The target was a DsrE family protein from a Nitrospirota bacterium.

Target sequence: MAAYLILISSAPDTKNFNRVFYTAGSLREDKNDVSLFFIQDGVRAAIDSDWPTKRELDKLINSGVKCYALDEDLRLRGFEKSILLSEIIPAGYNELVELMAAEGVSTLGAF

Starting binder, a nanobody numbered sequentially along its chain: QVQLVESGGGLVQAGGSLRLSCGASGTTSPFFFSGWYRQASGKQRELVASILSDIFTKYADSVKGRFTISRDNAKNTVYLQMNSLKPEDTAVYYCKAILIEDDELYDYWGQGTQVTVSS

Folding the sequences together gives this model.
Amino acid sequence: MAAYLILISSAPDTKNFNRVFYTAGSLREDKNDVSLFFIQDGVRAAIDSDWPTKRELDKLINSGVKCYALDEDLRLRGFEKSILLSEIIPAGYNELVELMAAEGVSTLGAF
Amino acid sequence: QVQLVESGGGLVQAGGSLRLSCGASGTTSPFFFSGWYRQASGKQRELVASILSDIFTKYADSVKGRFTISRDNAKNTVYLQMNSLKPEDTAVYYCKAILIEDDELYDYWGQGTQVTVSS
Repeated sequence: MAAYLILISSAPDTKNFNRVFYTAGSLREDKNDVSLFFIQDGVRAAIDSDWPTKRELDKLINSGVKCYALDEDLRLRGFEKSILLSEIIPAGYNELVELMAAEGVSTLGAF
Repeated sequence: QVQLVESGGGLVQAGGSLRLSCGASGTTSPFFFSGWYRQASGKQRELVASILSDIFTKYADSVKGRFTISRDNAKNTVYLQMNSLKPEDTAVYYCKAILIEDDELYDYWGQGTQVTVSS
């Protein structure tokens, strides 16, 4: 079993977002441990908005994918906790580093 | 054919200092994440110090105040300055780096360098 952390730095439905989002889905279909961590503009996926691939995110979460959003990037964009989707785990730099540093974890992303 | 090359390990007496270096060869890509890990004989490997881009550093409690992680982007190198060394710091030290290559992240490990602190 391989473990992956997927960093998503682009807003939903952009080219780079879709590329890494597809990769996460493919890795999960292969029964790998997958976590998504939204940073920068990617945190827009973590708020209650009606983006076209939101249903696909729900499928990943239901399959066991953990989803995080960087507290700092949410705060910098003025997003309050009240608009954060309940399935998304808000996390800071310390948690991001712990996930990136974990034994056996590969970090992927597109910028 | 990116390689992380570690140097600076060796034998040192307690109270001494060492500076570990980890350079990325075969690339000019910037570091997104760099970390130093250590593994003492018979123990699990642990994160000692990490630096995320230029914005966040993290240290294990056992090394805070004694170790400093830094990087030199011009040399594509990350450093671990280890001061006030103790016998408990004896371990193989590993470098990990995550690089941004063609707008994607790639992670690499070094082969490790031995640090031995004698009493």

Every structure and binding outcome below was predicted by computation, and none was measured.

## Mutant 1

One would expect L52W/F56Y/D103M to bind more weakly than the incumbent, the best design so far. In CDR2, W52 kept leucine's helical partners, target Y93, L96, V97 and M100, and Y56 added a hydrogen bond to target N94. CDR3 M103 still met target F111. However, binder K58 lost its bond to N94 and its contact with V97, perhaps displaced by larger neighbours.

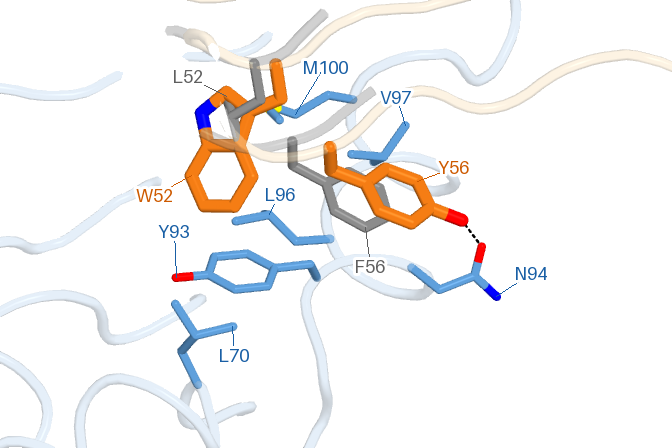
L52W and F56Y near target Y93, N94, V97 and M100, with old side chains gray, new ones orange and target residues blue. Throughout, dashed lines are the polar contacts of just the one model drawn; only those that persist from model to model count as bonds in the text.

## Mutant 2

Built from the incumbent, F56I/D103G/E104N was predicted to be neither stronger nor weaker. The smaller I56 no longer reached target V97, G103 kept only its backbone hydrogen bond to target F111, and neutral N104 gave up the salt bridge to target R19. Either these contacts mattered little or gains elsewhere, such as binder I98 meeting target M100, compensated.

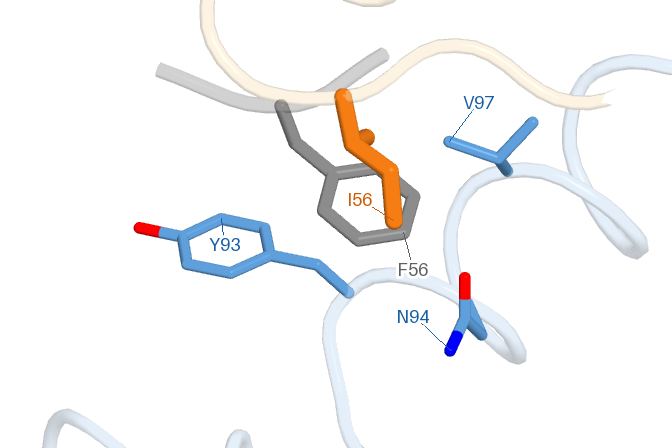
F56I beside target Y93, N94 and V97.

## Mutant 3

K58N/K96M was modelled as a strongly affinity-reducing change, and the complex could not be placed reliably. Binder K58 had formed a salt bridge with target E98 and a hydrogen bond with N94, while CDR3 K96 had bonded to the backbone of target M100. Asparagine is short and uncharged, and methionine's side chain cannot donate a hydrogen bond, so either mutation could have been responsible.

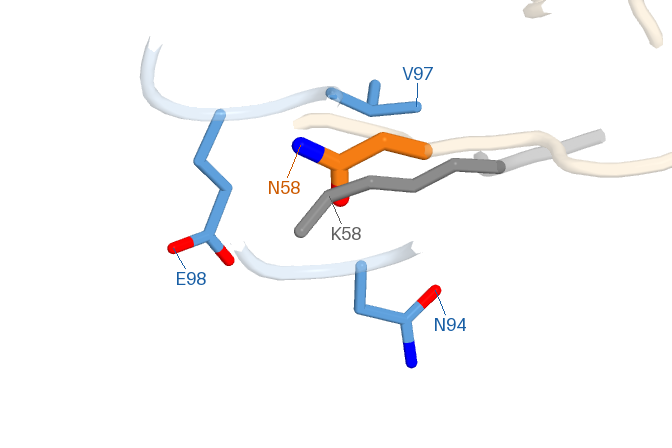
K58N with target N94, V97 and E98.

## Mutant 4

The predicted consequence of F32L/E104D/L105F was weakened binding. In CDR1, L32 kept target M100 but lost L7 and F111. The shorter D104 made no salt bridge to target R19. In CDR3, F105 gained target T107 but lost F111 and the backbone bond to G109. Thinner hydrophobic coverage of F111 was one plausible cause.

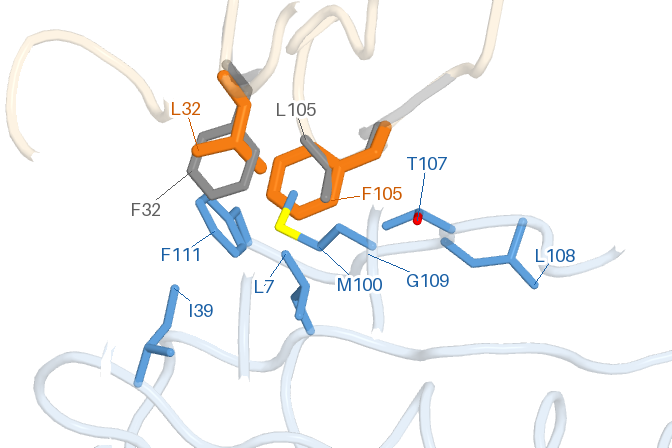
L105F and F32L among target L7, M100, G109 and F111.

## Mutant 5

K58R/D107G was classed by prediction as affinity-reducing. R58 preserved the salt bridge with target E98, but left V97 and now bonded to the backbone of N94. CDR3 D107 had only grazed the target strand around T107, and glycine made no lasting contact. Arginine's broader tip or glycine's flexibility might have explained the loss.

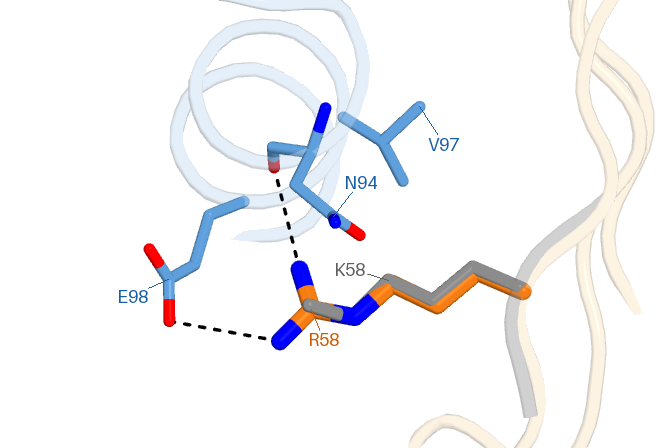
K58R beside target N94, V97 and E98.

## Mutant 6

The F32A/D107E mutant was predicted to bind less avidly than the incumbent. E107 gained a hydrogen bond to the backbone of target T107, but A32 lost the contacts phenylalanine had made with target L7, M100 and F111. The new bond apparently could not repay the loss of a ring from this hydrophobic patch.

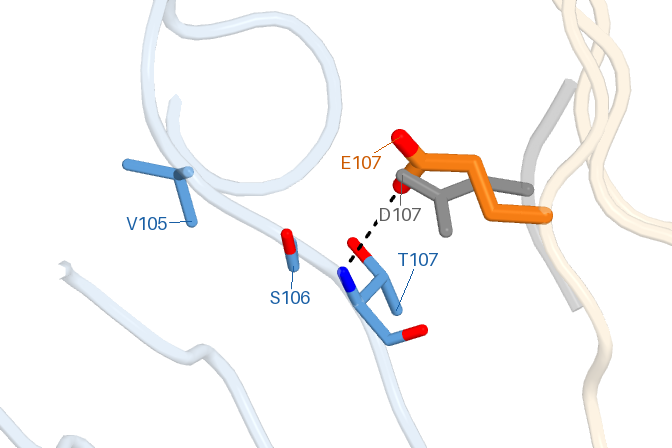
D107E alongside target V105, S106 and T107.

## Mutant 7

One would expect F32I/L52V to bind far more weakly than the incumbent, and no dependable binding arrangement emerged. Binder F32 and L52 had both touched target M100, with L52 also covering Y93, L96 and V97. Smaller, beta-branched replacements probably filled these spaces poorly, although their separate effects were unknown.

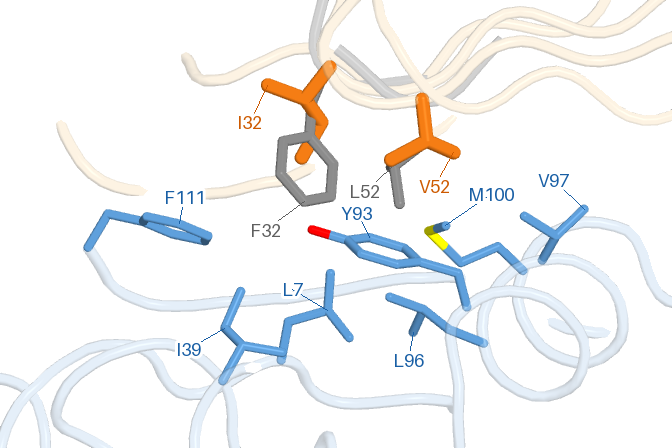
L52V and F32I around target L7, Y93, V97, M100 and F111.

## Mutant 8

S53Q/L105V, built from the incumbent, was the stronger binder in prediction. CDR2 position 53 made no stable target contact before or after. V105 lost target L7 and the backbone bond to G109, kept its packing against L108, G109 and F111, and gained T107. Binder I98 and I100 reached target M100 and F111, respectively, suggesting that CDR3 had resettled. Neither mutation could be credited alone, and both passed into the new incumbent.

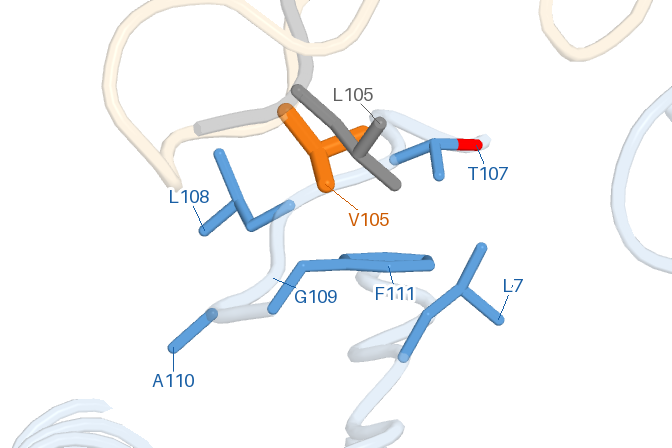
L105V among target L7, T107, L108, G109 and F111.

## Mutant 9

F56Y/D103G was modelled as an affinity-neutral change. Y56 retained the ring contacts with target Y93, N94 and V97 and added a hydrogen bond to N94, which binder K58 no longer packed against. G103 lost side-chain contact with target F111 but kept the backbone bond. Gains and losses may have cancelled, and the incumbent stayed.

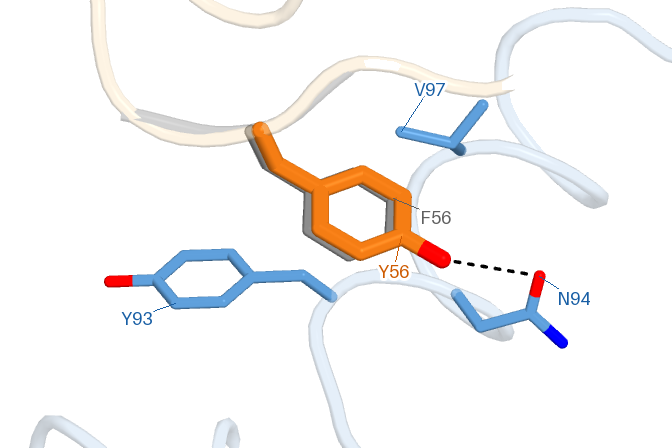
F56Y against target Y93, N94 and V97.

## Mutant 10

The predicted consequence of F33L/D107P was greatly weakened binding, with no trustworthy placement on the target. CDR1 F33 had covered target V97, M100 and A101, and in this incumbent D107 had bonded to the backbone of target T107. Leucine offers less surface, while proline lacks an amide hydrogen and constrains the chain. Either could have unseated the binder.

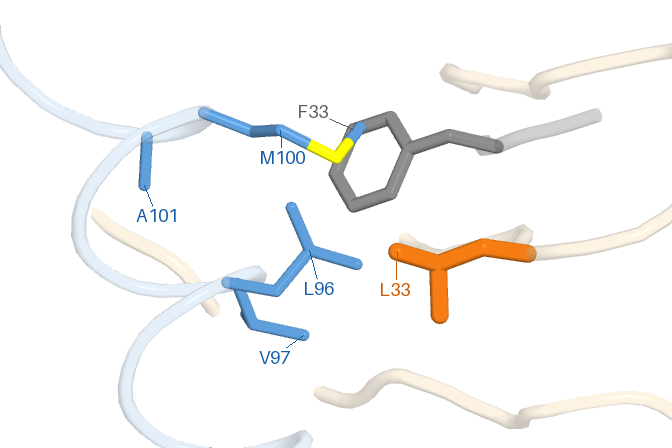
F33L near target V97, M100 and A101.

## Mutant 11

The prediction for F56D/I98L/D103Y was sharply affinity-reducing, and the binding geometry was uncertain. D56 put a charge where a ring had lain against target Y93 and V97, a likely penalty. L98 reshaped a CDR3 side chain that had touched target M100 and T107, and Y103 added bulk at the position bonded to target F111.

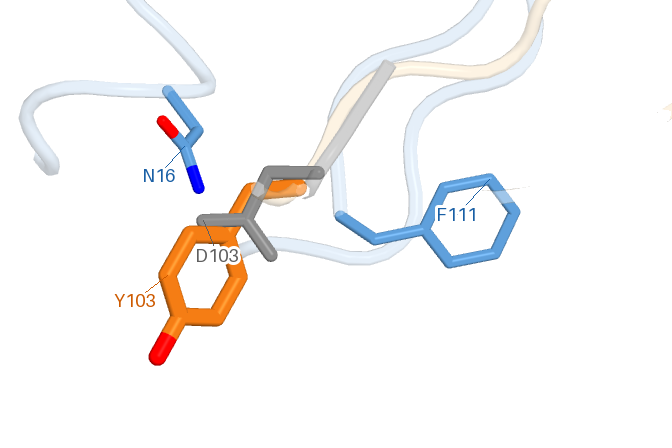
D103Y with target N16 and F111.

## Mutant 12

The I98K/D103E/V105F mutant was expected to bind less avidly than the incumbent. K98 hydrogen-bonded to target T107 and the M100 backbone, but binder K96 lost its own bond to M100. E103 abandoned target F111 and took over the R19 salt bridge from binder E104. F105 added target L7. The new polar contacts thus largely replaced old ones, and a charge at position 98 may have been costly to bury.

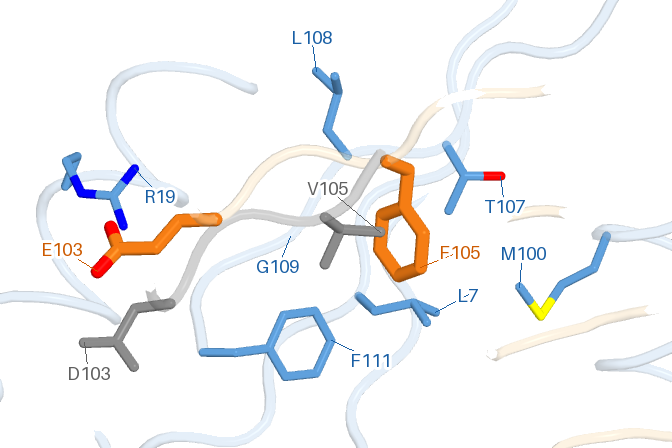
V105F and D103E near target L7, R19, G109 and F111.

## Mutant 13

One would expect F56Y/D103G/D107N to bind more tightly than the incumbent. Y56 again bonded to target N94, and G103 kept its backbone bond to target F111. N107 retained the bond to the backbone of target T107 and also packed against that residue. Because mutant 9 differed only in lacking D107N, the gain in this background could be assigned to that mutation. A neutral amide probably lay against the strand more easily than a carboxylate. All three mutations entered the new incumbent.

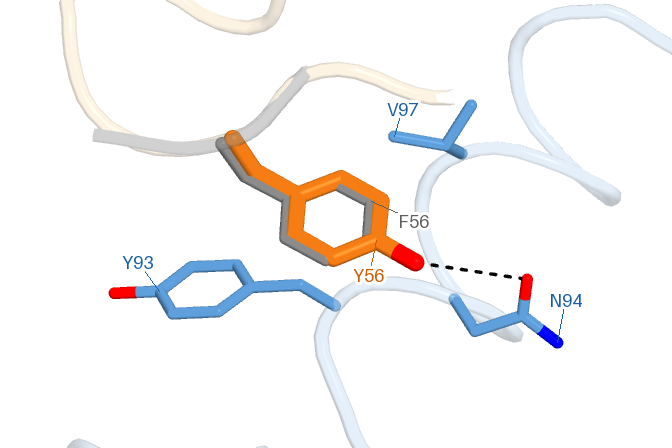
F56Y next to target Y93, N94 and V97.

## Mutant 14

Built from that incumbent, F33M/V105I was predicted to be much the weaker binder. M33 still touched target M100 and A101, and I105 added target L7 to valine's contacts, so local packing did not explain the result. Farther away, binder L52 lost target M100, and binder Y56 and K58 lost their bonds to target N94, hinting that CDR2 had shifted.

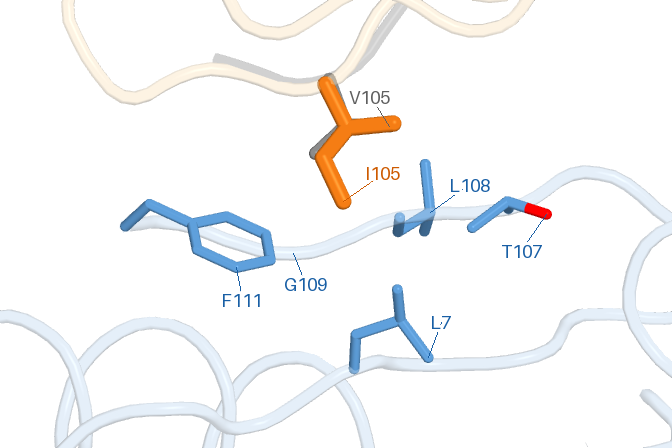
V105I among target L7, T107, L108, G109 and F111.

## Mutant 15

K96Y/G103S/N107H was modelled as a severely affinity-reducing change that left the binder's position unresolved. Rings replaced K96 and N107, which had bonded to the backbones of target M100 and T107, and may have fitted those sites poorly. Serine could in principle have kept glycine's backbone bond to target F111.

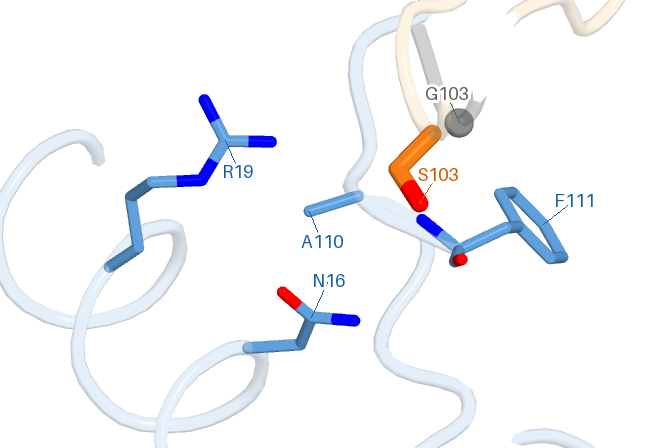
G103S near target R19, A110 and F111, with the mutant overlaid on the earlier design's pose.

## Mutant 16

The predicted consequence of K96M/I98W was a large loss of binding, without a reliable model of the complex. M96 removed the amine that had bonded to the backbone of target M100, and tryptophan may have crowded the space I98 had filled against target M100 and T107. As in mutants 3 and 15, K96 was replaced alongside other residues, so its importance remained an inference.

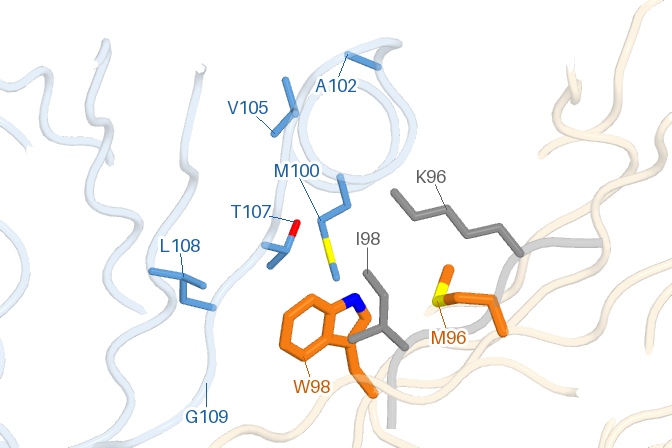
I98W and K96M near target M100, V105 and T107.

## Mutant 17

F32N/L52F was classed by prediction as strongly affinity-reducing. Polar N32 lost target L7 and M100, probably leaving that hydrophobic patch poorly covered. F52 kept target Y93, V97 and M100, but its bulk may have disturbed its neighbours, since binder I55 left Y93 and binder Y56 left target N94.

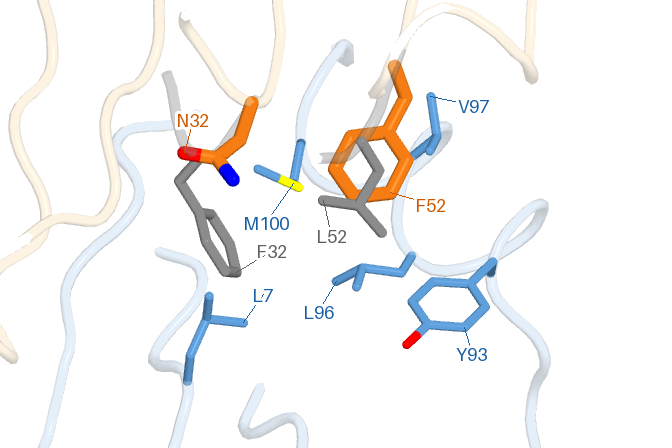
L52F and F32N around target L7, Y93, V97 and M100.

## Mutant 18

The E104F/V105L mutant was predicted to bind more avidly than the incumbent. F104 exchanged the salt bridge to target R19 for packing against R19 and A110, plausibly because a ring can lie along an arginine side chain. L105, the starting residue, gave up target T107 but recovered L7 and the backbone bond to G109. Binder F32 also regained target F111. Both mutations were kept, and their contributions were not separated.

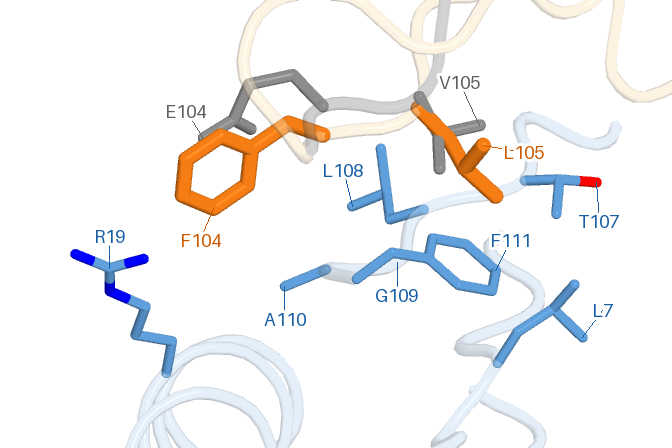
V105L and E104F among target L7, R19, G109, A110 and F111.

## What the predictions favoured

Mutant 18 was the best design overall, with a confidently modelled interface and much stronger predicted binding than the start. It carried S53Q/F56Y/D103G/E104F/D107N.

Final sequence: QVQLVESGGGLVQAGGSLRLSCGASGTTSPFFFSGWYRQASGKQRELVASILQDIYTKYADSVKGRFTISRDNAKNTVYLQMNSLKPEDTAVYYCKAILIEDGFLYNYWGQGTQVTVSS

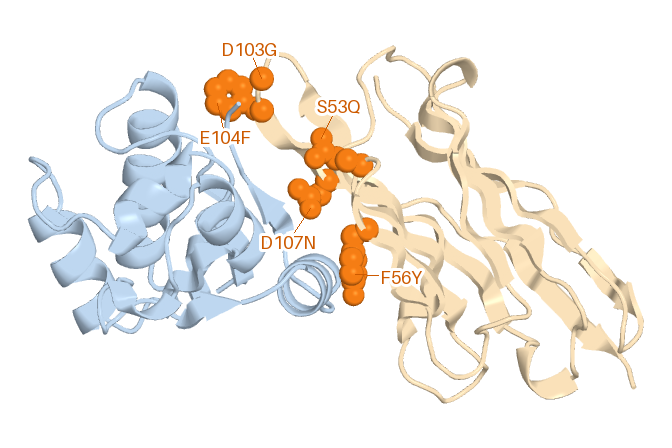
The whole final complex, with the target pale blue, the binder pale orange and side chains differing from the start as orange spheres.

Most mutations were tested in groups, so these preferences were largely inferred. The predictions favoured hydrophobic cover over target L7, Y93, V97, M100, A101 and F111, supplied by phenylalanines at binder positions 32 and 33, leucine at 52, a ring at 56 and leucine or valine at 105. They favoured isoleucine at 98 against target T107, lysine at 58 for target N94 and E98, and lysine at 96 for the target backbone at M100.

Along the target's C-terminal strand and tail, the predictions favoured backbone hydrogen bonds and uncharged binder side chains. Asparagine at 107 had the most direct support, glycine sufficed at 103, and phenylalanine at 104 could replace the salt bridge to target R19. The changes to avoid, all found only in mutants predicted to bind more weakly, were removing the ring at 32 or 33, resizing L52, replacing I98 or either lysine, and placing a charge at 56, a ring at 105 or proline at 107.